# Side-chain swaps in a nanobody designed against an Aquimarina HTH protein

The target is a helix-turn-helix (HTH) domain-containing protein from Aquimarina, possibly represented here by a single domain.

Target sequence: MNVIIKQIELIERVDQLIRLQATGCPISLSQRLGVSRTTLYRLINTMKELNAPVTYDPAAQSFVYEEAVGFQFGFYGRGVIRNTLMKHS

Starting nanobody (VHH, 123 residues): QVQLVESGGGLVQAGGSLRLSCTASGRTSGIVGTAWFRQAPGKERDRVSAIFFDDGFTWYHDSVKGRFTISRDNAKNTVYLQMNSLKPEDTAVYYCAALSRELTRTERYETYWGQGTQVTVSS

In silico complex, binder last:
Amino acid sequence: MNVIIKQIELIERVDQLIRLQATGCPISLSQRLGVSRTTLYRLINTMKELNAPVTYDPAAQSFVYEEAVGFQFGFYGRGVIRNTLMKHS
Amino acid sequence: QVQLVESGGGLVQAGGSLRLSCTASGRTSGIVGTAWFRQAPGKERDRVSAIFFDDGFTWYHDSVKGRFTISRDNAKNTVYLQMNSLKPEDTAVYYCAALSRELTRTERYETYWGQGTQVTVSS
């Protein structure tokens, strides 16, 4: 029930869908994410505030990135090699 | 790190069926979803269908909905596109693309592409 974690998960899902060009129209995307259209538009605005060049392309029936962008969340190691941490999730 | 090989393309009469396969090799454990695209001569590459592995969500372009079915065989690292009621306008090179989690400092996901398979639907 962590609001921040939920938002990150939704943004990550949208990013995945954009990269495979499979978001659908805003109504379909909101249904897929289990959120209202209002919540979806807030999420898209949040992505824009985080510098994602996201826009809706009606011809593609998908949200798209207008230019190449990388997406990353989380904490990362600083190059220390650890045998017990060689597993990846 | 991921290699994709498409197969199953060919020549078929209108109204016929084909089944495309996209088999992944290499570091396949990071793949989160696979999609089919197609490109007809002189046209831009267009989306066809997608499947996401975690929840089984499927997506279809309106032009193929009801005729094409995307599916996955987990044991074989293979995604299929069953194409029924084929029309001449379905003629294209079909590509599969896999979205893979790349837990690097700069990229969370990377997209890998196959080399494509030709589908030709004669009238």
């Amino acid at each position: 029930m962590n609001v921040i974690i939920k938002q990150i998960e939704l943004i990550e899902r949208v990013d995945q869908l954009i990269r495979l060009q499979a978001t659908g129209c805003p109504i379909s995307l909101s249904q897929r994410l289990g959120v209202s259209r209002t919540t979806l538009y807030r999420l898209i605005n949040t992505m824009k505030e985080l510098n994602a060049p996201v826009t809706y392309d009606p011809a593609a029936q998908s949200f798209v990135y207008e230019e190449a962008v990388g997406f990353q969340f989380g904490f990362y190691g600083r190059g220390v090699i650890r045998n017990t941490l060689m597993k990846h999730s | 790190q991921v290699q994709l090989v498409e197969s199953g393309g060919g020549l078929v009469q209108a109204g016929g069926s084909l089944r495309l396969s996209c088999t992944a090799s290499g570091r396949t454990s990071g793949i989160v979803g696979t999609a089919w695209f197609r490109q007809a001569p002189g046209k831009e590459r267009d989306r066809v269908s997608a499947i996401f592995f975690d929840d089984g969500f499927t997506w279809y372009h309106d032009s193929v909905k009801g005729r094409f079915t995307i599916s996955r065989d987990n044991a074989k690292n293979t995604v299929y596109l069953q194409m029924n009621s084929l029309k001449p306008e379905d003629t294209a090179v079909y590509y599969c693309a896999a979205l893979s989690r790349e837990l690097t400092r700069t990229e969370r996901y990377e997209t890998y592409w196959g080399q494509g398979t030709q589908v030709t639907v004669s009238s």

The site comprises a target helix bearing E12, R13, Q16, L17, R19 and L20, nearby Q21, A22, R32 and A60, and a loop around F71 and Q72. Numbering is sequential along each chain and follows no antibody scheme.

All structures and outcomes are computed, not measured, with binding judged by scoring the interfaces of predicted complexes. Each variant is built on and compared with the parent, the best design so far. Swaps always refer to the binder.

## F57M

F57M is predicted to destabilize the complex severely. In CDR2, the parent's F57 rests against target L17 and R32, whereas the variant cannot be placed reliably. Flexible methionine may be a poor substitute for a flat ring beside leucine and arginine.

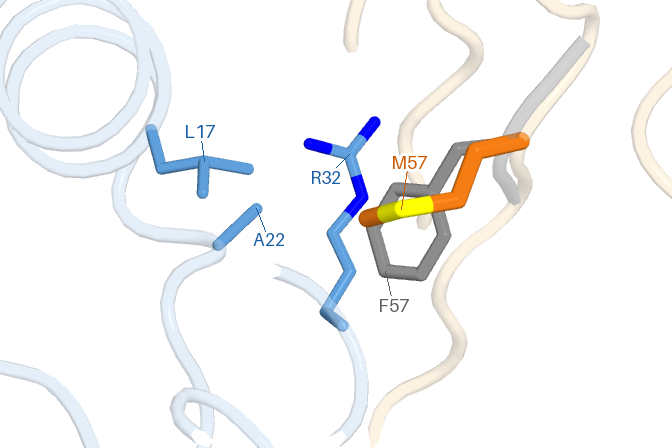
F57M laid onto the parent's pose near target L17, A22 and R32, with the old side chain gray, the new one orange and target residues blue. Only one of the repeated predictions is pictured each time, with dashes for its possible hydrogen bonds; the discussion ignores those that don't recur across predictions.

## F52V/Y109K

F52V/Y109K is far inferior by the score. Binder F52 in CDR2 covers target Q16, L17 and L20, while Y109 in CDR3 lies against and hydrogen-bonds to target E12 and Q16. Both rings are removed and the pose becomes uncertain, so neither swap can be blamed individually.

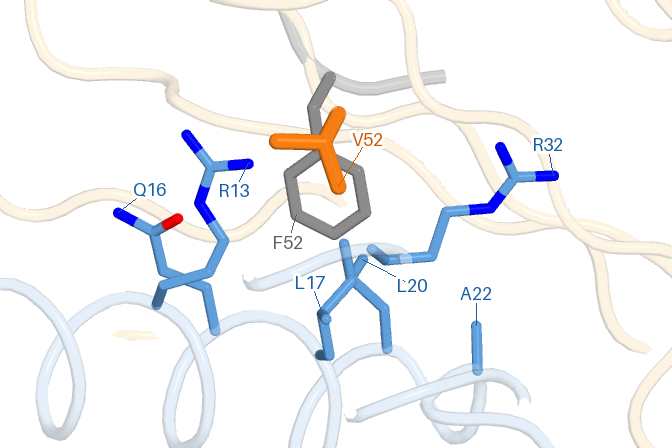
F52V with target R13, Q16, L17, L20, A22 and R32.

## V32L

V32L is predicted to diminish binding sharply. Binder V32 in CDR1 only grazes target Q16, which does not explain why the variant lacks a dependable pose. The larger leucine might disturb the neighboring binder loops.

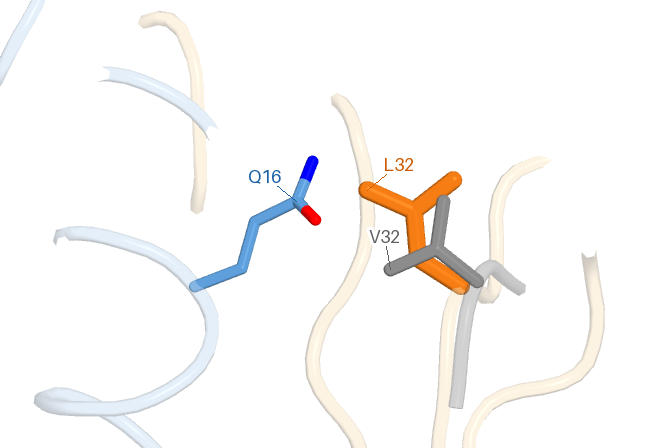
V32L beside target Q16.

## E107T

By the score, E107T is inferior to the parent. The backbone of E107 in CDR3 hydrogen-bonds to target Q72. Threonine could in principle keep that bond, yet its placement is unresolved, so lost charge or altered backbone preferences may be responsible.

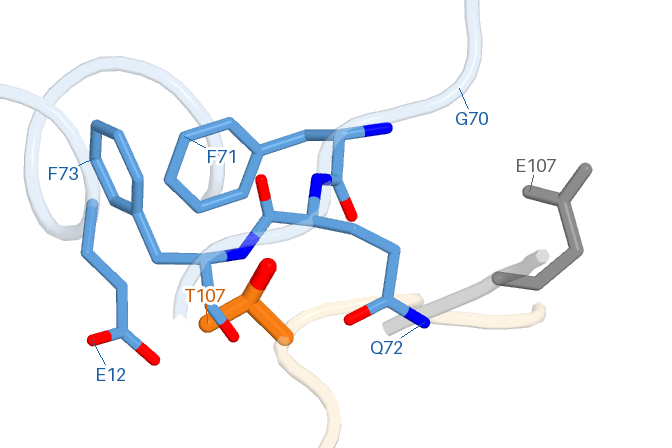
E107T laid onto the parent's pose near target E12, G70, F71, Q72 and F73.

## F52E

F52E is predicted to weaken the complex greatly, and no trustworthy pose emerges. A carboxylate replaces the ring that covers target Q16, L17 and L20. Burying charge against leucines is generally costly, which suggests that this patch needs a nonpolar partner.

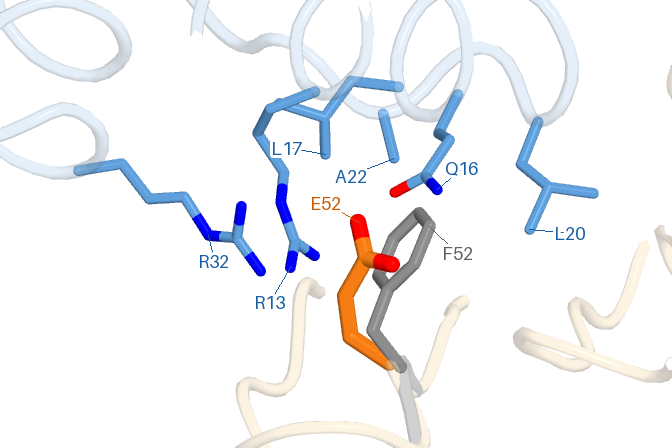
F52E laid onto the parent's pose near target Q16, L17 and L20.

## F52W/R101S

A large drop in binding is predicted for F52W/R101S. Tryptophan enlarges the ring facing target L17 and L20, and serine cannot reproduce the salt bridge from CDR3 R101 to target E12. With the docking uncertain, crowding and lost charge cannot be told apart.

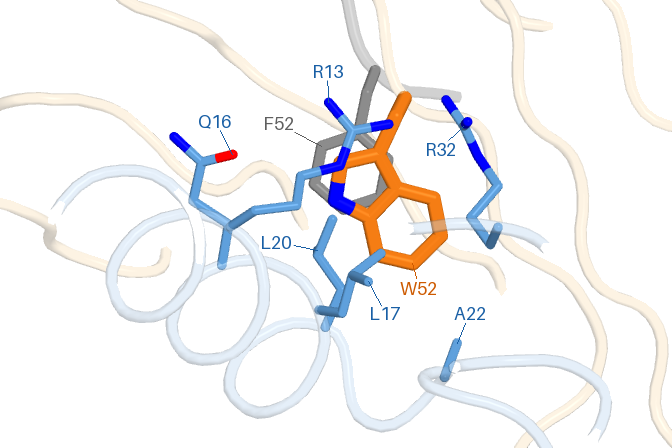
F52W with target Q16, L17 and L20.

## D55E/R108A

D55E/R108A is inferior by the score and has no well-defined pose. Glutamate lengthens the CDR2 side chain that forms a salt bridge with target R32. Binder R108 in CDR3 pairs with target E12, leans on F71 and hydrogen-bonds to the backbone of F71 and F73. Alanine removes the side chain behind most of this network, although either swap could contribute.

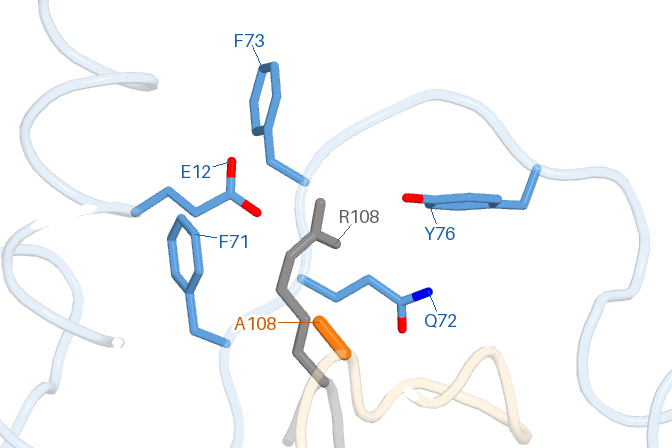
R108A with target E12, F71, Q72, F73 and Y76.

## R105P/E107D

R105P/E107D is predicted to stabilize the complex and becomes the parent. In CDR3, R105 only brushes target Q72 and R78, whereas P105 nestles against target Y76, I81 and T84. D107 trades the backbone bond to target Q72 for a salt bridge with R19, contact with G70 and a hydrogen bond to the F71 backbone.

Binder R108 also gains a hydrogen bond to target Q72, and binder Y109 now touches target R19. Proline may stiffen the loop while the shorter acid links the target's helix and loop, but their contributions are not separated.

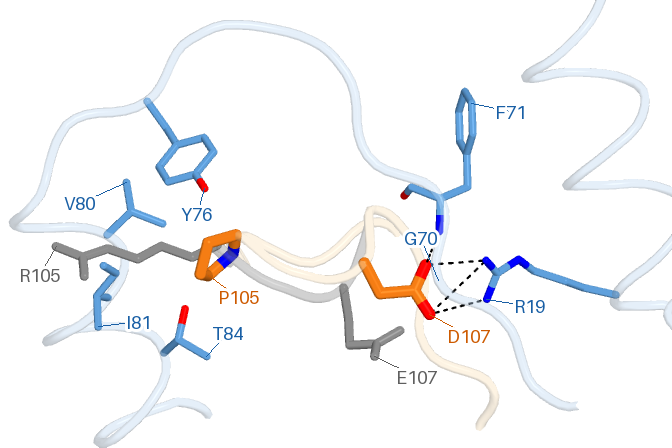
R105P/E107D with target R19, G70, F71, Y76, I81 and T84.

## D107N

Against this new parent, D107N is predicted to diminish binding greatly, leaving the pose in doubt. Asparagine is close to aspartate in size but cannot form a salt bridge with target R19. The negative charge therefore appears important here.

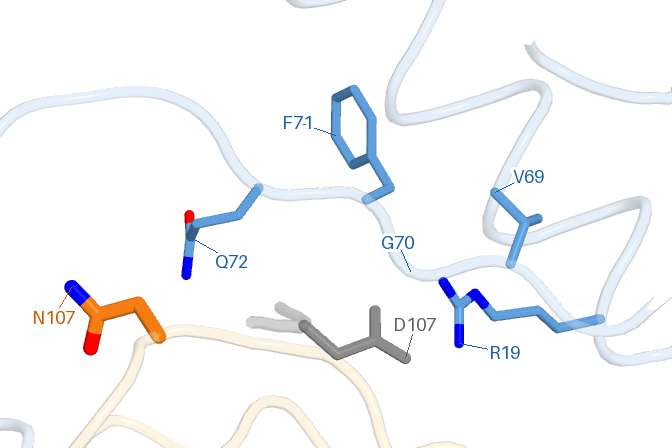
D107N laid onto the parent's pose near target R19, G70 and F71.

## Y109F

Y109F is predicted to destabilize the complex. The ring still lies against target E12, Q16 and R19, but the hydrogen bonds to E12 and Q16 disappear. The tyrosine hydroxyl thus seems to supply something that packing alone cannot.

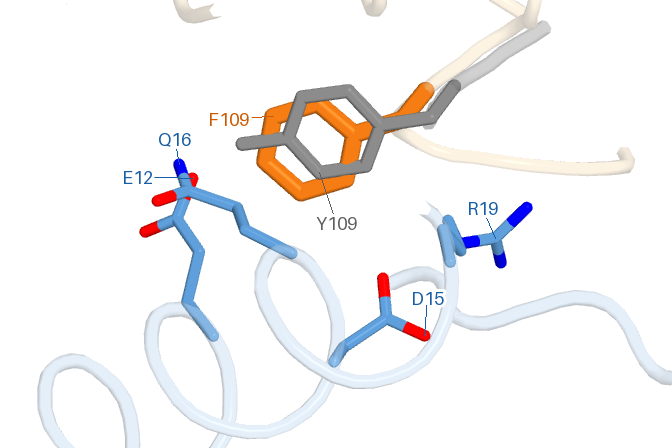
Y109F with target E12, D15, Q16 and R19.

## Y109W

Y109W is markedly inferior by the score. Tryptophan keeps contact with target E12, Q16 and R19 and hydrogen-bonds to D15, but loses the bonds to E12 and Q16. The new bond apparently fails to compensate, and the bulkier ring may fit less well.

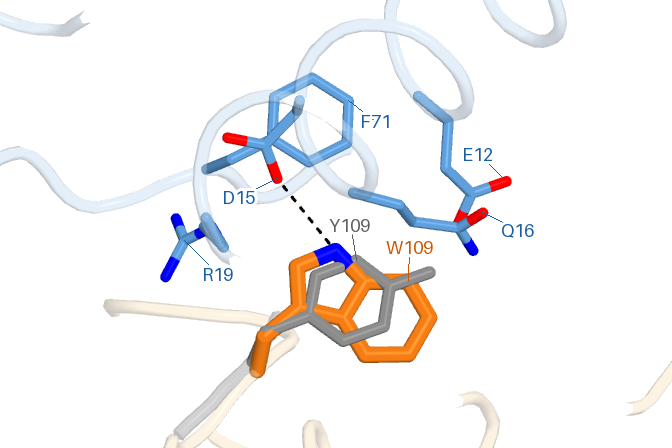
Y109W with target E12, D15, Q16, R19 and F71.

## L99G/Y109W

L99G/Y109W is predicted to destabilize the complex strongly and gives no reliable docking. Glycine strips away the CDR3 leucine that sits against target Q16, R19 and L20, probably leaving a gap. Since Y109W alone already fares badly, the cost of L99G is unknown.

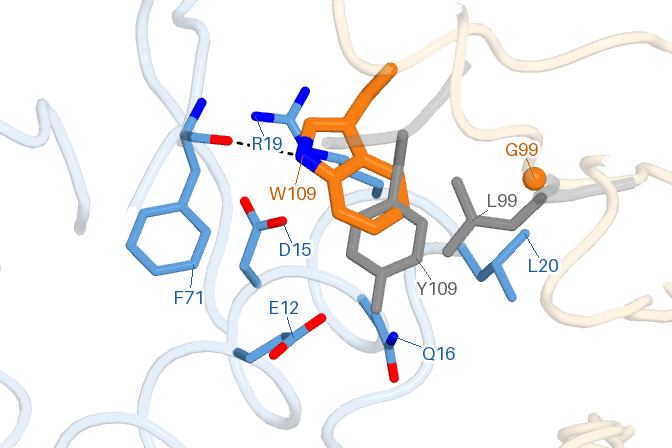
L99G/Y109W with target E12, Q16, R19 and L20.

## L103D

L103D is predicted to boost binding and is carried forward. In CDR3, L103 makes only glancing contact with target V80 and T84, while D103 hydrogen-bonds to target Q72. The backbone of binder Y109 also gains a hydrogen bond to target R19.

Meanwhile, binder R101 loses its salt bridge with target E12, and binder P105 loses contact with target Y76 and I81. Giving an underused hydrophobic position a polar partner seems to outweigh these losses.

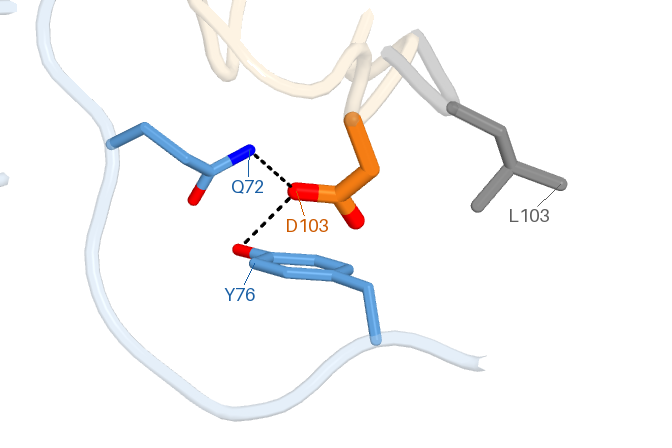
L103D with target Q72 and Y76.

## F52S/R108Y

Relative to the updated parent, F52S/R108Y is far inferior by the score, with an indeterminate pose. Serine is too small and polar to cover target L17 and L20. Tyrosine cannot replace the salt bridge to target E12 made by binder R108, which here also hydrogen-bonds to target Q72 and Y76. Either loss could matter.

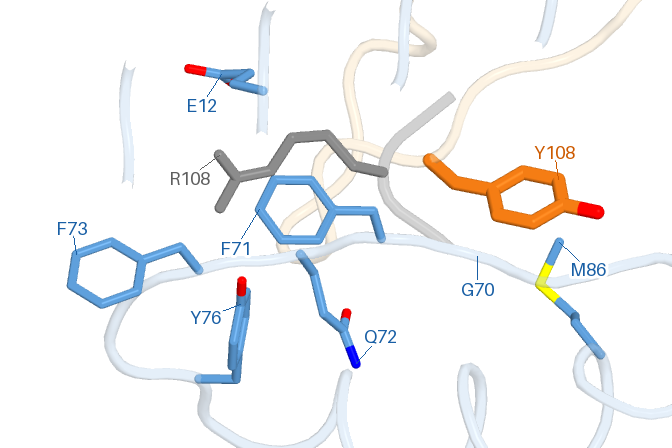
R108Y with target E12, F71, Q72, F73 and Y76.

## D103M/D107N

Binding is predicted to fall steeply with D103M/D107N, and the modelled arrangement is unreliable. Methionine lacks the carboxylate that suits target Q72, and asparagine lacks the charge for target R19. D107N alone was strongly unfavorable in an earlier parent, so it may account for much of the decline.

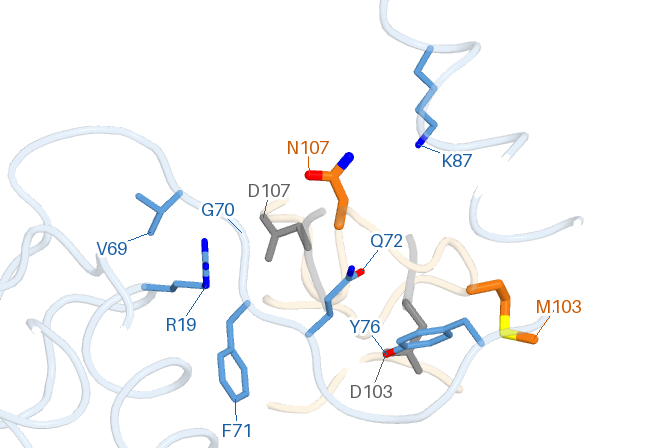
D103M/D107N with target R19, G70, F71, Q72 and Y76.

## D54Y/Y109F

D54Y/Y109F is predicted to destabilize the complex substantially. Tyrosine replaces the CDR2 acid that pairs with target R13, and phenylalanine removes the hydroxyl facing target E12 and Q16. No credible pose results. Y109F alone cost less in an earlier parent, which suggests, without proving, that D54 also contributes.

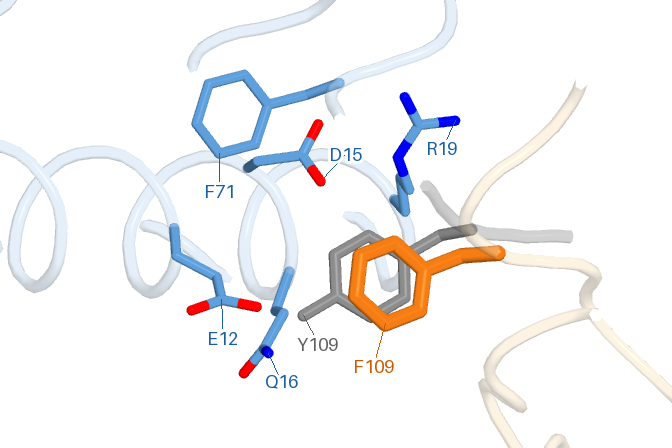
Y109F with target E12, D15, Q16, R19 and F71.

## The resulting design and the target's preferences

The best design carries L103D/R105P/E107D, all in CDR3. It is far superior to the start by the score, and its predicted interface is moderately confident.

Final sequence: QVQLVESGGGLVQAGGSLRLSCTASGRTSGIVGTAWFRQAPGKERDRVSAIFFDDGFTWYHDSVKGRFTISRDNAKNTVYLQMNSLKPEDTAVYYCAALSREDTPTDRYETYWGQGTQVTVSS

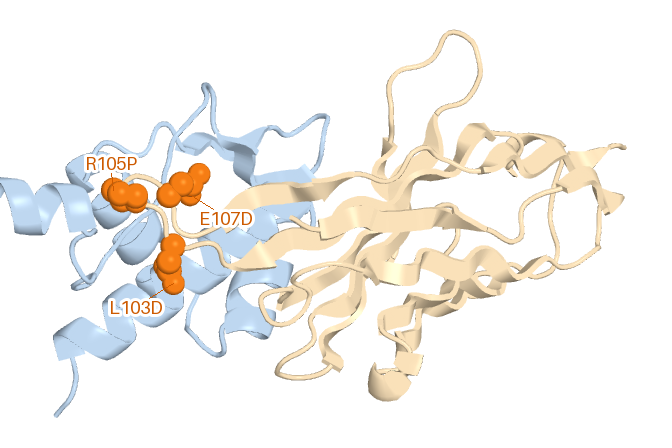
The final complex, with the target pale blue, the binder pale orange and side chains that differ from the start shown as orange spheres.

The predictions favor nonpolar cover for target L17 and L20, supplied by binder F52, F57 and L99. Binder A35, F37, R47 and W59, none of them varied, extend the interface across target L20, Q21, A22 and A60.

Around this patch, the models favor matched charges and hydrogen bonds. Binder D107 pairs with target R19, D54 with target R13, and R108 with target E12 while also gripping the loop around target F71. Binder D103 suits target Q72, and Y109 offers target E12 and Q16 both a ring and a hydroxyl. Binder P105 is retained, though its own benefit is untested.

The predictions argue against charge at binder position 52, methionine at 57, leucine at 32, a neutral residue at 107, and phenylalanine or tryptophan at 109. Evidence for keeping binder D54, L99 and R108 is less direct, resting on their contacts and on combined swaps.